# Redesigning a minibinder for a bacterial sulfurtransferase

The target is a bacterial sulfurtransferase.

Target sequence: MSDILKRIHSPASVRNDPNGNLFGAIPWSEHEAIERAAEIGITMNDNQWDIVLFVRDYYRGRGDEASAREVMKALGEEFAGDGGRKWLYQCFPGGPVNQASFIAGIPIPSGASDPSFGSRL

Starting binder sequence: SDIEDFIKRVENQPADDSVLRAARYYIKKTYRKIRRLERELEKAESEGDDDEEARRIKKAIKELRRLLKKLKRLYIKYLRELSQ

Every structure and effect on binding described here is a prediction, presumably a reasonable one, and none has been measured.

## 1. Ala22Arg

What happens when Ala22, in the binder's second helix, becomes a long, positively charged arginine?

Result: The modelled interface improves. Alanine only grazes the target's Asn19, whereas arginine forms a salt bridge with its Glu30. The binder also shifts, and its Tyr25 and Tyr26 gain hydrogen bonds to target Asp57, so the benefit may extend beyond the new charge pair. Ala22Arg is carried forward.

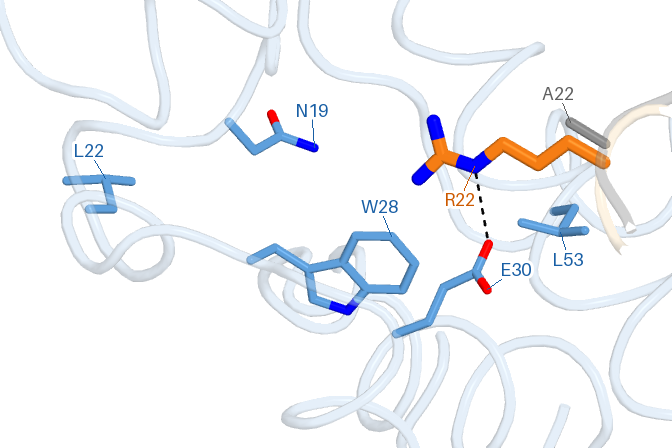
Ala22Arg, with the old side chain in gray, the new one in orange and target residues, including Asn19 and Glu30, in blue. These views use one predicted model apiece and draw its polar contacts as dashes; the description keeps to bonds found in a majority of the models.

## 2. Arg9Leu

Does it matter if Arg9, in the binder's first helix, gives way to a hydrophobic leucine?

Result: The predicted effect is neutral. Arginine has no lasting contact with the target, and although leucine rests against target Pro18, that added contact brings no evident gain. The binder keeps Arg9.

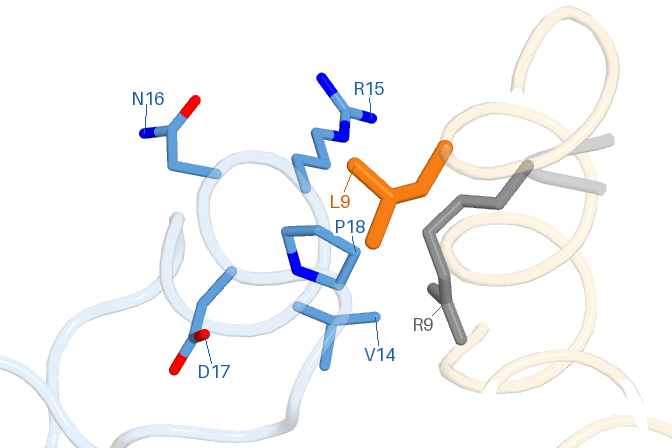
Arg9Leu beside the target segment from Val14 to Pro18.

## 3. Lys29Pro

How does proline fare in place of Lys29, in the binder's second helix?

Result: This variant is predicted to bind far worse. Lysine lies against target Glu78, but with proline the binder cannot be placed reliably on the target. Proline lacks the backbone amide hydrogen that a helix uses for hydrogen bonding, so it probably distorts the main binding helix. Lys29 stays.

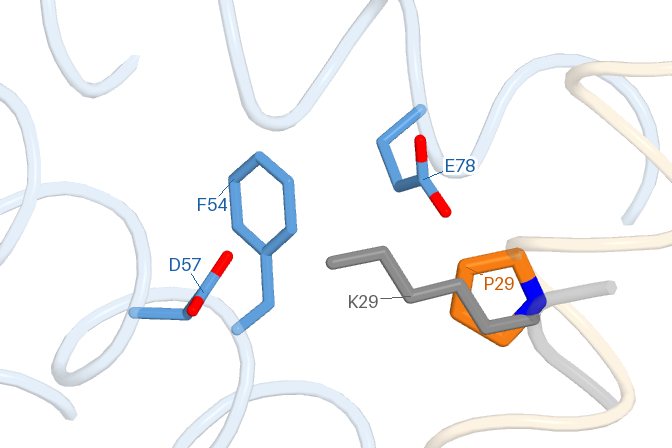
Lys29Pro with target residues Phe54, Asp57 and Glu78.

## 4. Lys29Glu

What if glutamate reverses the charge at the same binder position?

Result: The change is expected to hurt badly. The pose in which lysine touches target Glu78 gives way to an uncertain one. Glutamate is comfortable in helices, so the likelier cause here is repulsion from the target's acidic Glu78 and Asp57. The change is dropped.

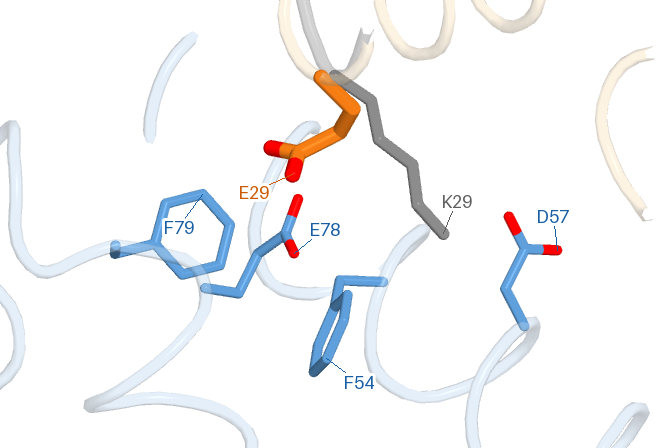
Lys29Glu overlaid on the earlier design's pose, near target Phe54, Asp57, Glu78 and Phe79.

## 5. Arg32Phe

One helical turn further along the binder, what does an aromatic phenylalanine do in place of Arg32?

Result: The modelled interface deteriorates sharply. Arginine packs against target Glu78 and Phe79 and makes a salt bridge with Glu78, while the variant has no dependable pose. Either the lost charge or the rigid, bulky ring could be responsible, and this variant alone cannot separate them. Arg32 remains.

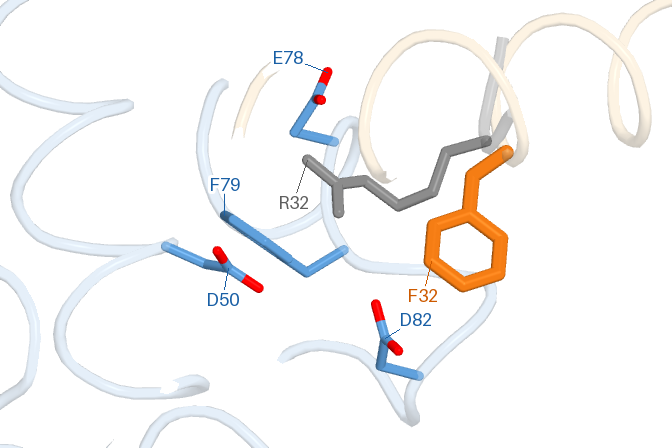
Arg32Phe superimposed on the earlier design's pose, with target Asp50, Glu78, Phe79 and Asp82.

## 6. Arg22Ser

How does a small, polar serine compare with the binder's Arg22?

Result: The predicted effect is negative. Arginine's salt bridge to target Glu30 disappears, and serine finds no stable partner, presumably lacking both reach and charge. The binder's Ser18 also loses its hydrogen bond to Glu30. The best design so far retains Arg22.

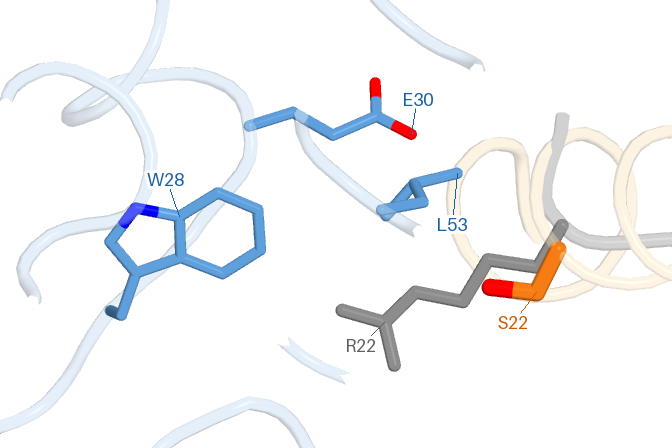
Arg22Ser with target residues Trp28, Glu30 and Leu53.

## 7. Tyr25Asn

What follows when Tyr25, in the binder's second helix, becomes asparagine?

Result: Predicted binding is much worse. Tyrosine lies against target Asp50, Leu53 and Phe54 and hydrogen-bonds to Asp57, whereas asparagine leaves the binder's placement uncertain. Asparagine can make hydrogen bonds too, but it is probably too small and polar to cover this partly hydrophobic patch. Tyr25 stays.

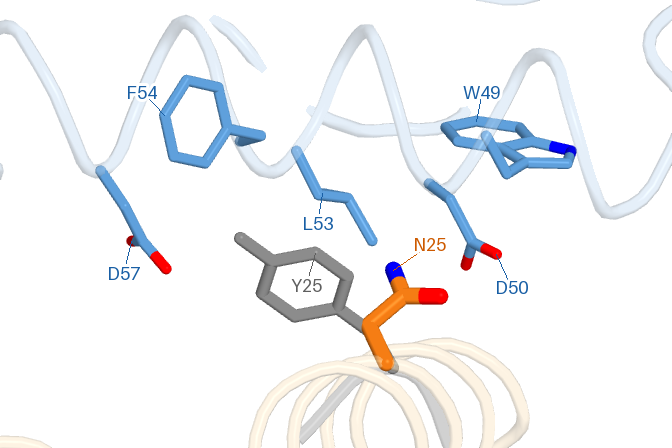
Tyr25Asn overlaid on the earlier design's pose, among target Asp50, Leu53, Phe54 and Asp57.

## 8. Tyr25Met

And if the binder's Tyr25 becomes a flexible, hydrophobic methionine?

Result: The predicted effect is again strongly negative. No trustworthy pose replaces the one that has tyrosine on target Leu53 and Phe54. Hydrophobic character alone seems insufficient, which suggests that the flat ring, its hydroxyl or both matter. The variant is set aside.

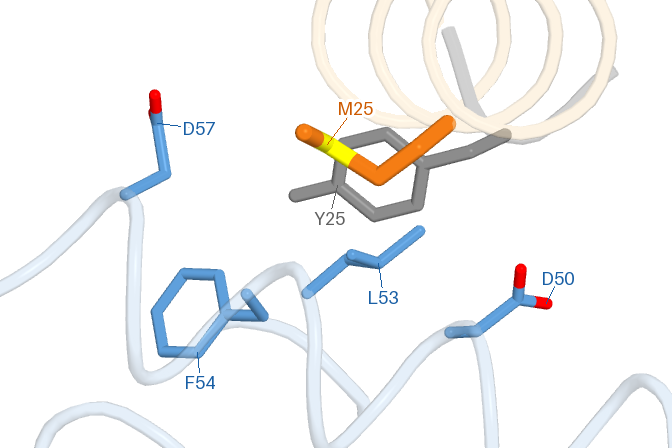
Tyr25Met with target residues Asp50, Leu53, Phe54 and Asp57.

## 9. Asp2Phe

Near the start of the binder's first helix, what comes of exchanging Asp2 for phenylalanine?

Result: The variant is predicted to bind better. Aspartate sits near the like charge of target Asp57, while phenylalanine settles against target Asp57, Arg60 and Gly61. This plausibly trades repulsion for packing, with glycine's lack of a side chain leaving room for the ring.

Elsewhere, binder Lys29 gains a salt bridge to target Glu78 and binder Ser18 packs against target Glu30, though binder Tyr25 loses its hydrogen bond to Asp57. Asp2Phe joins Ala22Arg in the best design so far.

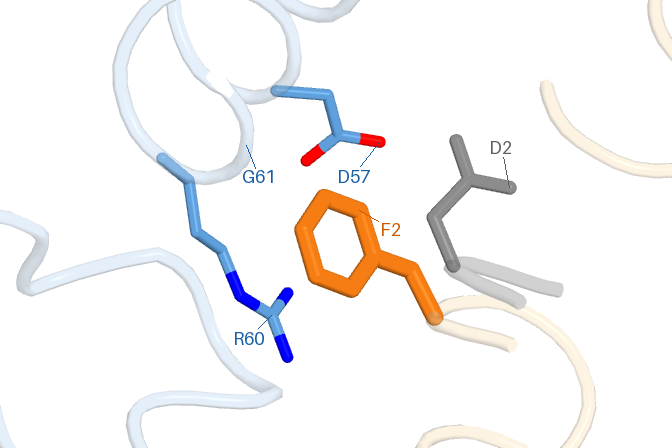
Asp2Phe beside target Asp57, Arg60 and Gly61.

## 10. Tyr25Asp

In this updated binder, what is the effect of a negatively charged aspartate in place of Tyr25?

Result: The modelled interface deteriorates severely. Tyrosine covers target Asp50, Leu53 and Phe54, but the variant has no well-defined position on the target. Losing the ring is a likely cause, perhaps made worse by putting an acid near Asp50. Tyr25 is retained.

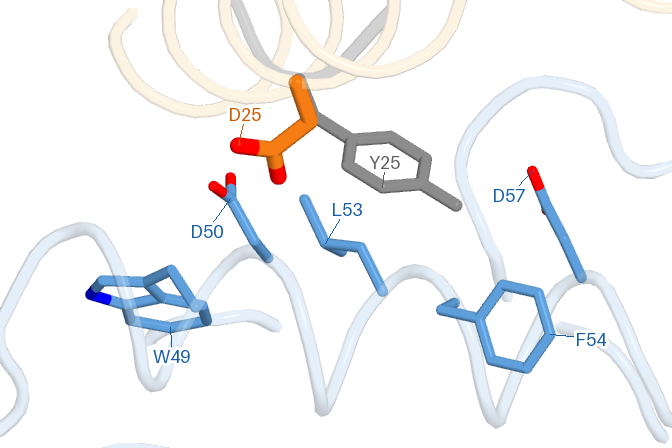
Tyr25Asp superimposed on the earlier design's pose, with target Asp50, Leu53, Phe54 and Asp57.

## 11. Arg22Leu

What does the binder gain or lose when Arg22 becomes leucine?

Result: The change is expected to hurt. By now arginine forms a salt bridge with target Asp57, although it also lies near the target's positive Arg56 and Arg60. Leucine instead touches target Pro18 in a shifted pose, and binder Tyr25 gains packing and a hydrogen bond with Asp57. These contacts apparently do not repay the lost salt bridge, and Arg22 stays.

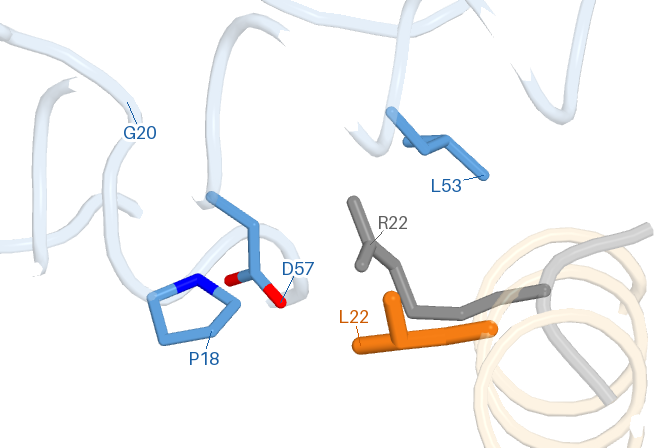
Arg22Leu with target residues Pro18, Gly20, Leu53 and Asp57.

## 12. Lys29His

How does the design respond to histidine in place of the binder's Lys29?

Result: The predicted effect is positive. Lysine's salt bridge with target Glu78 becomes a hydrogen bond plus packing against the same residue. Binder Arg32 gains a salt bridge to target Asp82, while binder Ser18 stops packing against target Glu30. A compact polar ring may fit beside Glu78 better than a long, flexible chain does. Lys29His is carried forward.

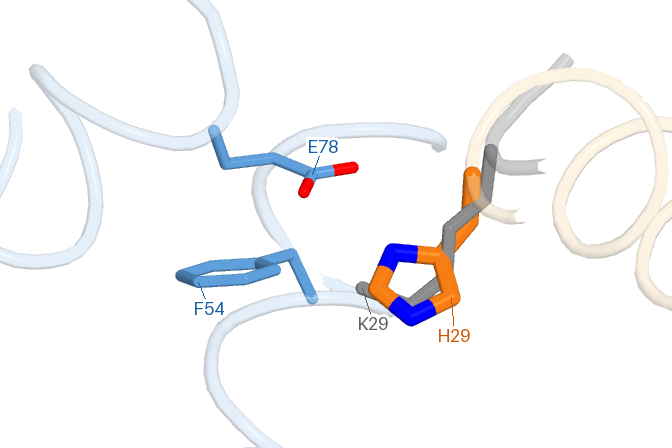
Lys29His next to target Phe54 and Glu78.

## 13. Phe2Leu

Is anything different when leucine, also hydrophobic, replaces the binder's Phe2?

Result: The variant is predicted to bind worse. Phenylalanine spans target Asp57, Arg60 and Gly61, but leucine reaches only Asp57, suggesting that the ring's broad surface matters. Binder Arg22 also switches its salt bridge from target Asp57 to Glu30, and binder Arg21 no longer packs against Glu30. Phe2 is kept.

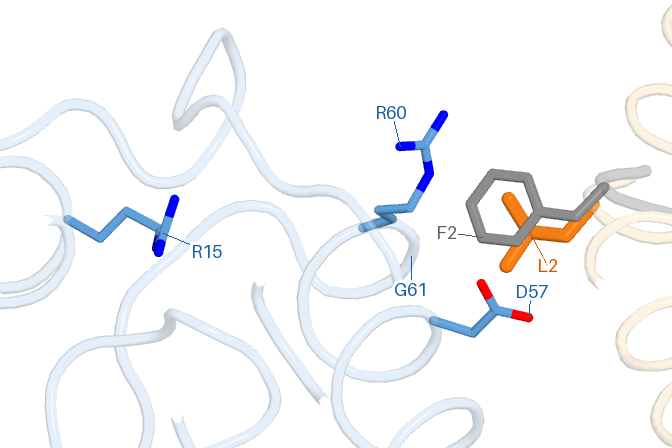
Phe2Leu with target residues Arg15, Asp57, Arg60 and Gly61.

## 14. Val19Ile

What does one extra carbon do when Val19, in the binder's second helix, becomes isoleucine?

Result: Predicted binding is essentially unchanged. Neither side chain makes sustained contact with the target, which fits the lack of effect from so conservative a swap. The best design so far keeps Val19.

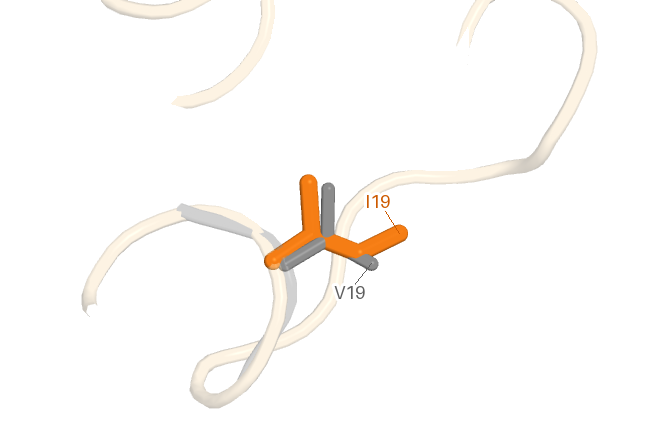
Val19Ile, with no target residue near enough to be drawn.

## 15. Arg32Val

What if the binder's Arg32 is shortened to an uncharged valine?

Result: The modelled interface holds about level. Arginine forms salt bridges with target Asp50, Glu78 and Asp82 and packs against Glu78 and Phe79, while valine keeps only the packing on Glu78. Other binder residues may compensate: Lys28 gives up packing against Asp50 to touch Phe79 and pair with Asp82, and Asp5 pairs with target Arg15.

The charge at position 32 thus looks dispensable here. Phenylalanine's earlier trouble may have come from its shape, although that variant was made in a different background. Arg32 stays.

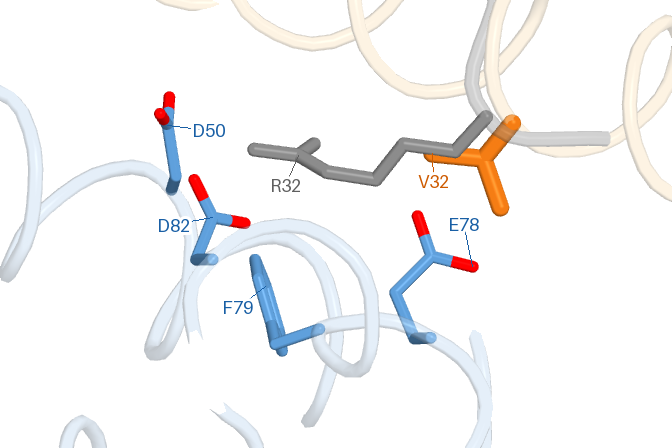
Arg32Val among target Asp50, Glu78, Phe79 and Asp82.

## 16. His29Arg

How does arginine compare with the binder's His29?

Result: The predicted effect is negative. Histidine packs against and hydrogen-bonds to target Glu78, whereas arginine lies on target Phe54 and forms a salt bridge with Asp57. Binder Tyr25 also regains its hydrogen bond to Asp57. The new contacts look reasonable and do not readily explain the decline, though engaging Glu78 may matter more at this position. His29 remains.

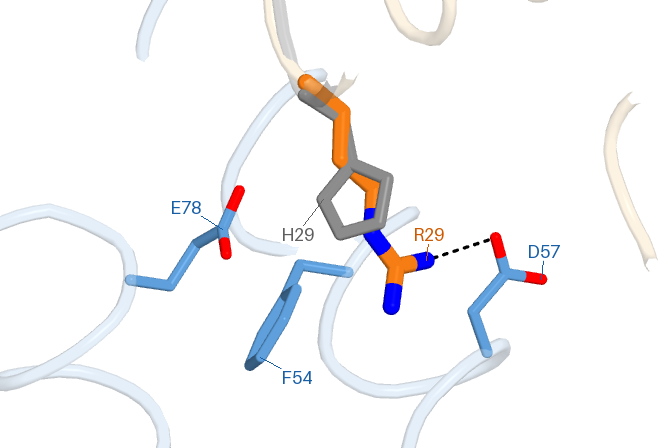
His29Arg with target residues Phe54, Asp57 and Glu78.

## 17. Arg22Leu

With His29 now in the binder, how does the change from Arg22 to leucine play out?

Result: This time the variant is predicted to bind far worse. The salt bridge to target Asp57 is lost, and leucine rests on target Leu53 as the binder moves. Binder Arg9 ends up near the like charge of target Arg60, and binder Lys28 loses its packing against target Asp50. These side effects may explain why the same change costs more in this background. It is not adopted.

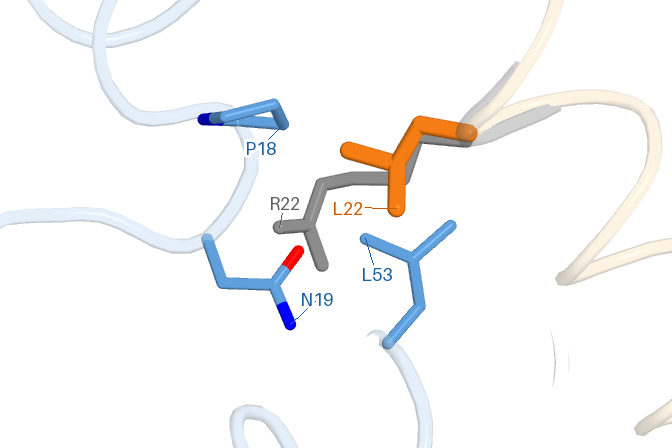
Arg22Leu with the old binder overlaid on the new pose, near target Pro18, Asn19 and Leu53.

## 18. Phe2Asp

What happens if the binder's Phe2 returns to the original aspartate?

Result: The change is expected to hurt greatly. Packing against target Asp57, Arg60 and Gly61 gives way to a negative charge close to Asp57, which probably repels it. The pose shifts, binder Arg22 leaves Asp57 for target Glu30, and binder Arg21 loses its packing on Glu30. Phe2 stays.

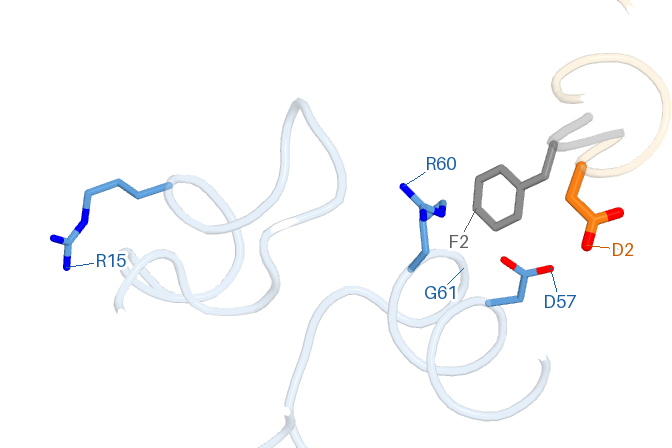
Phe2Asp beside target Arg15, Asp57, Arg60 and Gly61.

## 19. Tyr25Arg

How does a large, positively charged arginine fare in place of the binder's Tyr25?

Result: The modelled interface deteriorates greatly. Tyrosine sits on target Asp50, Leu53 and Phe54. With arginine the binder adopts a different pose, where the new side chain pairs with target Glu30 and lies against Trp49 and Leu53. A salt bridge seems a poor substitute for the ring's fit, even on an acidic surface. Tyr25 is kept.

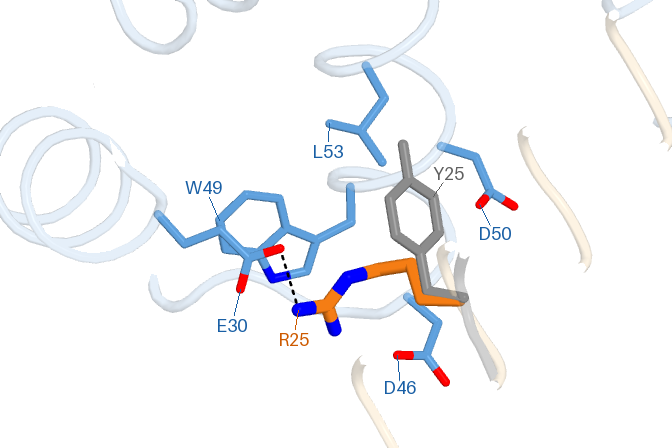
Tyr25Arg with the old binder superimposed on the new pose, among target Glu30, Asp46, Trp49, Asp50 and Leu53.

## The final design

The best design overall combines Asp2Phe, Ala22Arg and Lys29His, and it is predicted to bind far better than the starting design, with a confidently modelled interface.

Final binder sequence: SFIEDFIKRVENQPADDSVLRRARYYIKHTYRKIRRLERELEKAESEGDDDEEARRIKKAIKELRRLLKKLKRLYIKYLRELSQ

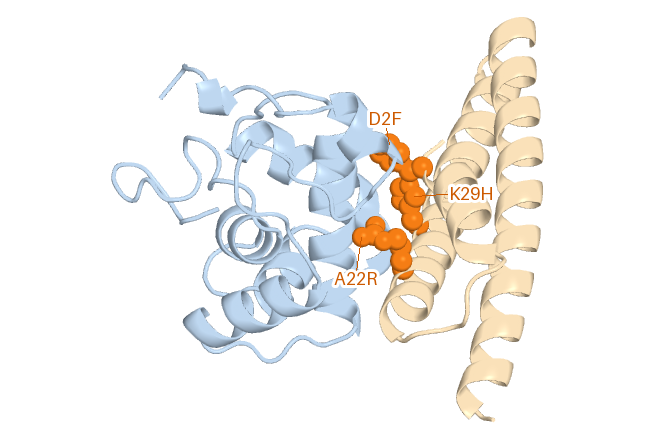
The whole final complex, with the target in pale blue, the binder in pale orange and the side chains changed by Asp2Phe, Ala22Arg and Lys29His as orange spheres.

## What this target wants from a binder

The predictions favor a helix that lays an aromatic ring on the target's Leu53 and Phe54 and meets the surrounding acidic residues with positive or hydrogen-bonding side chains. Binder Tyr25 supplies that ring, and asparagine, methionine, aspartate and arginine all fall far short of it. Other aromatic residues are untested there.

At binder position 2, the predictions prefer phenylalanine, which covers target Asp57, Arg60 and Gly61 more fully than leucine. At position 22 they prefer arginine, able to reach target Asp57 or Glu30, to alanine, serine or leucine. At position 29, histidine against target Glu78 does better than lysine or arginine.

In the modelled complex, the binder's Ser18 and Arg21 also engage target Glu30, its Arg24 and Lys28 pair with target Asp46 and Asp50 respectively, and its Tyr26 and Arg36 hydrogen-bond to target Asp57 and the backbone of Glu77. No variant tests these residues directly. Binder position 32 accepts valine despite arginine's salt bridges, and the changes tried at positions 9 and 19 make little difference.

The predictions argue against acidic side chains at binder positions 2, 25 and 29, proline at 29 within the binding helix, and phenylalanine at 32.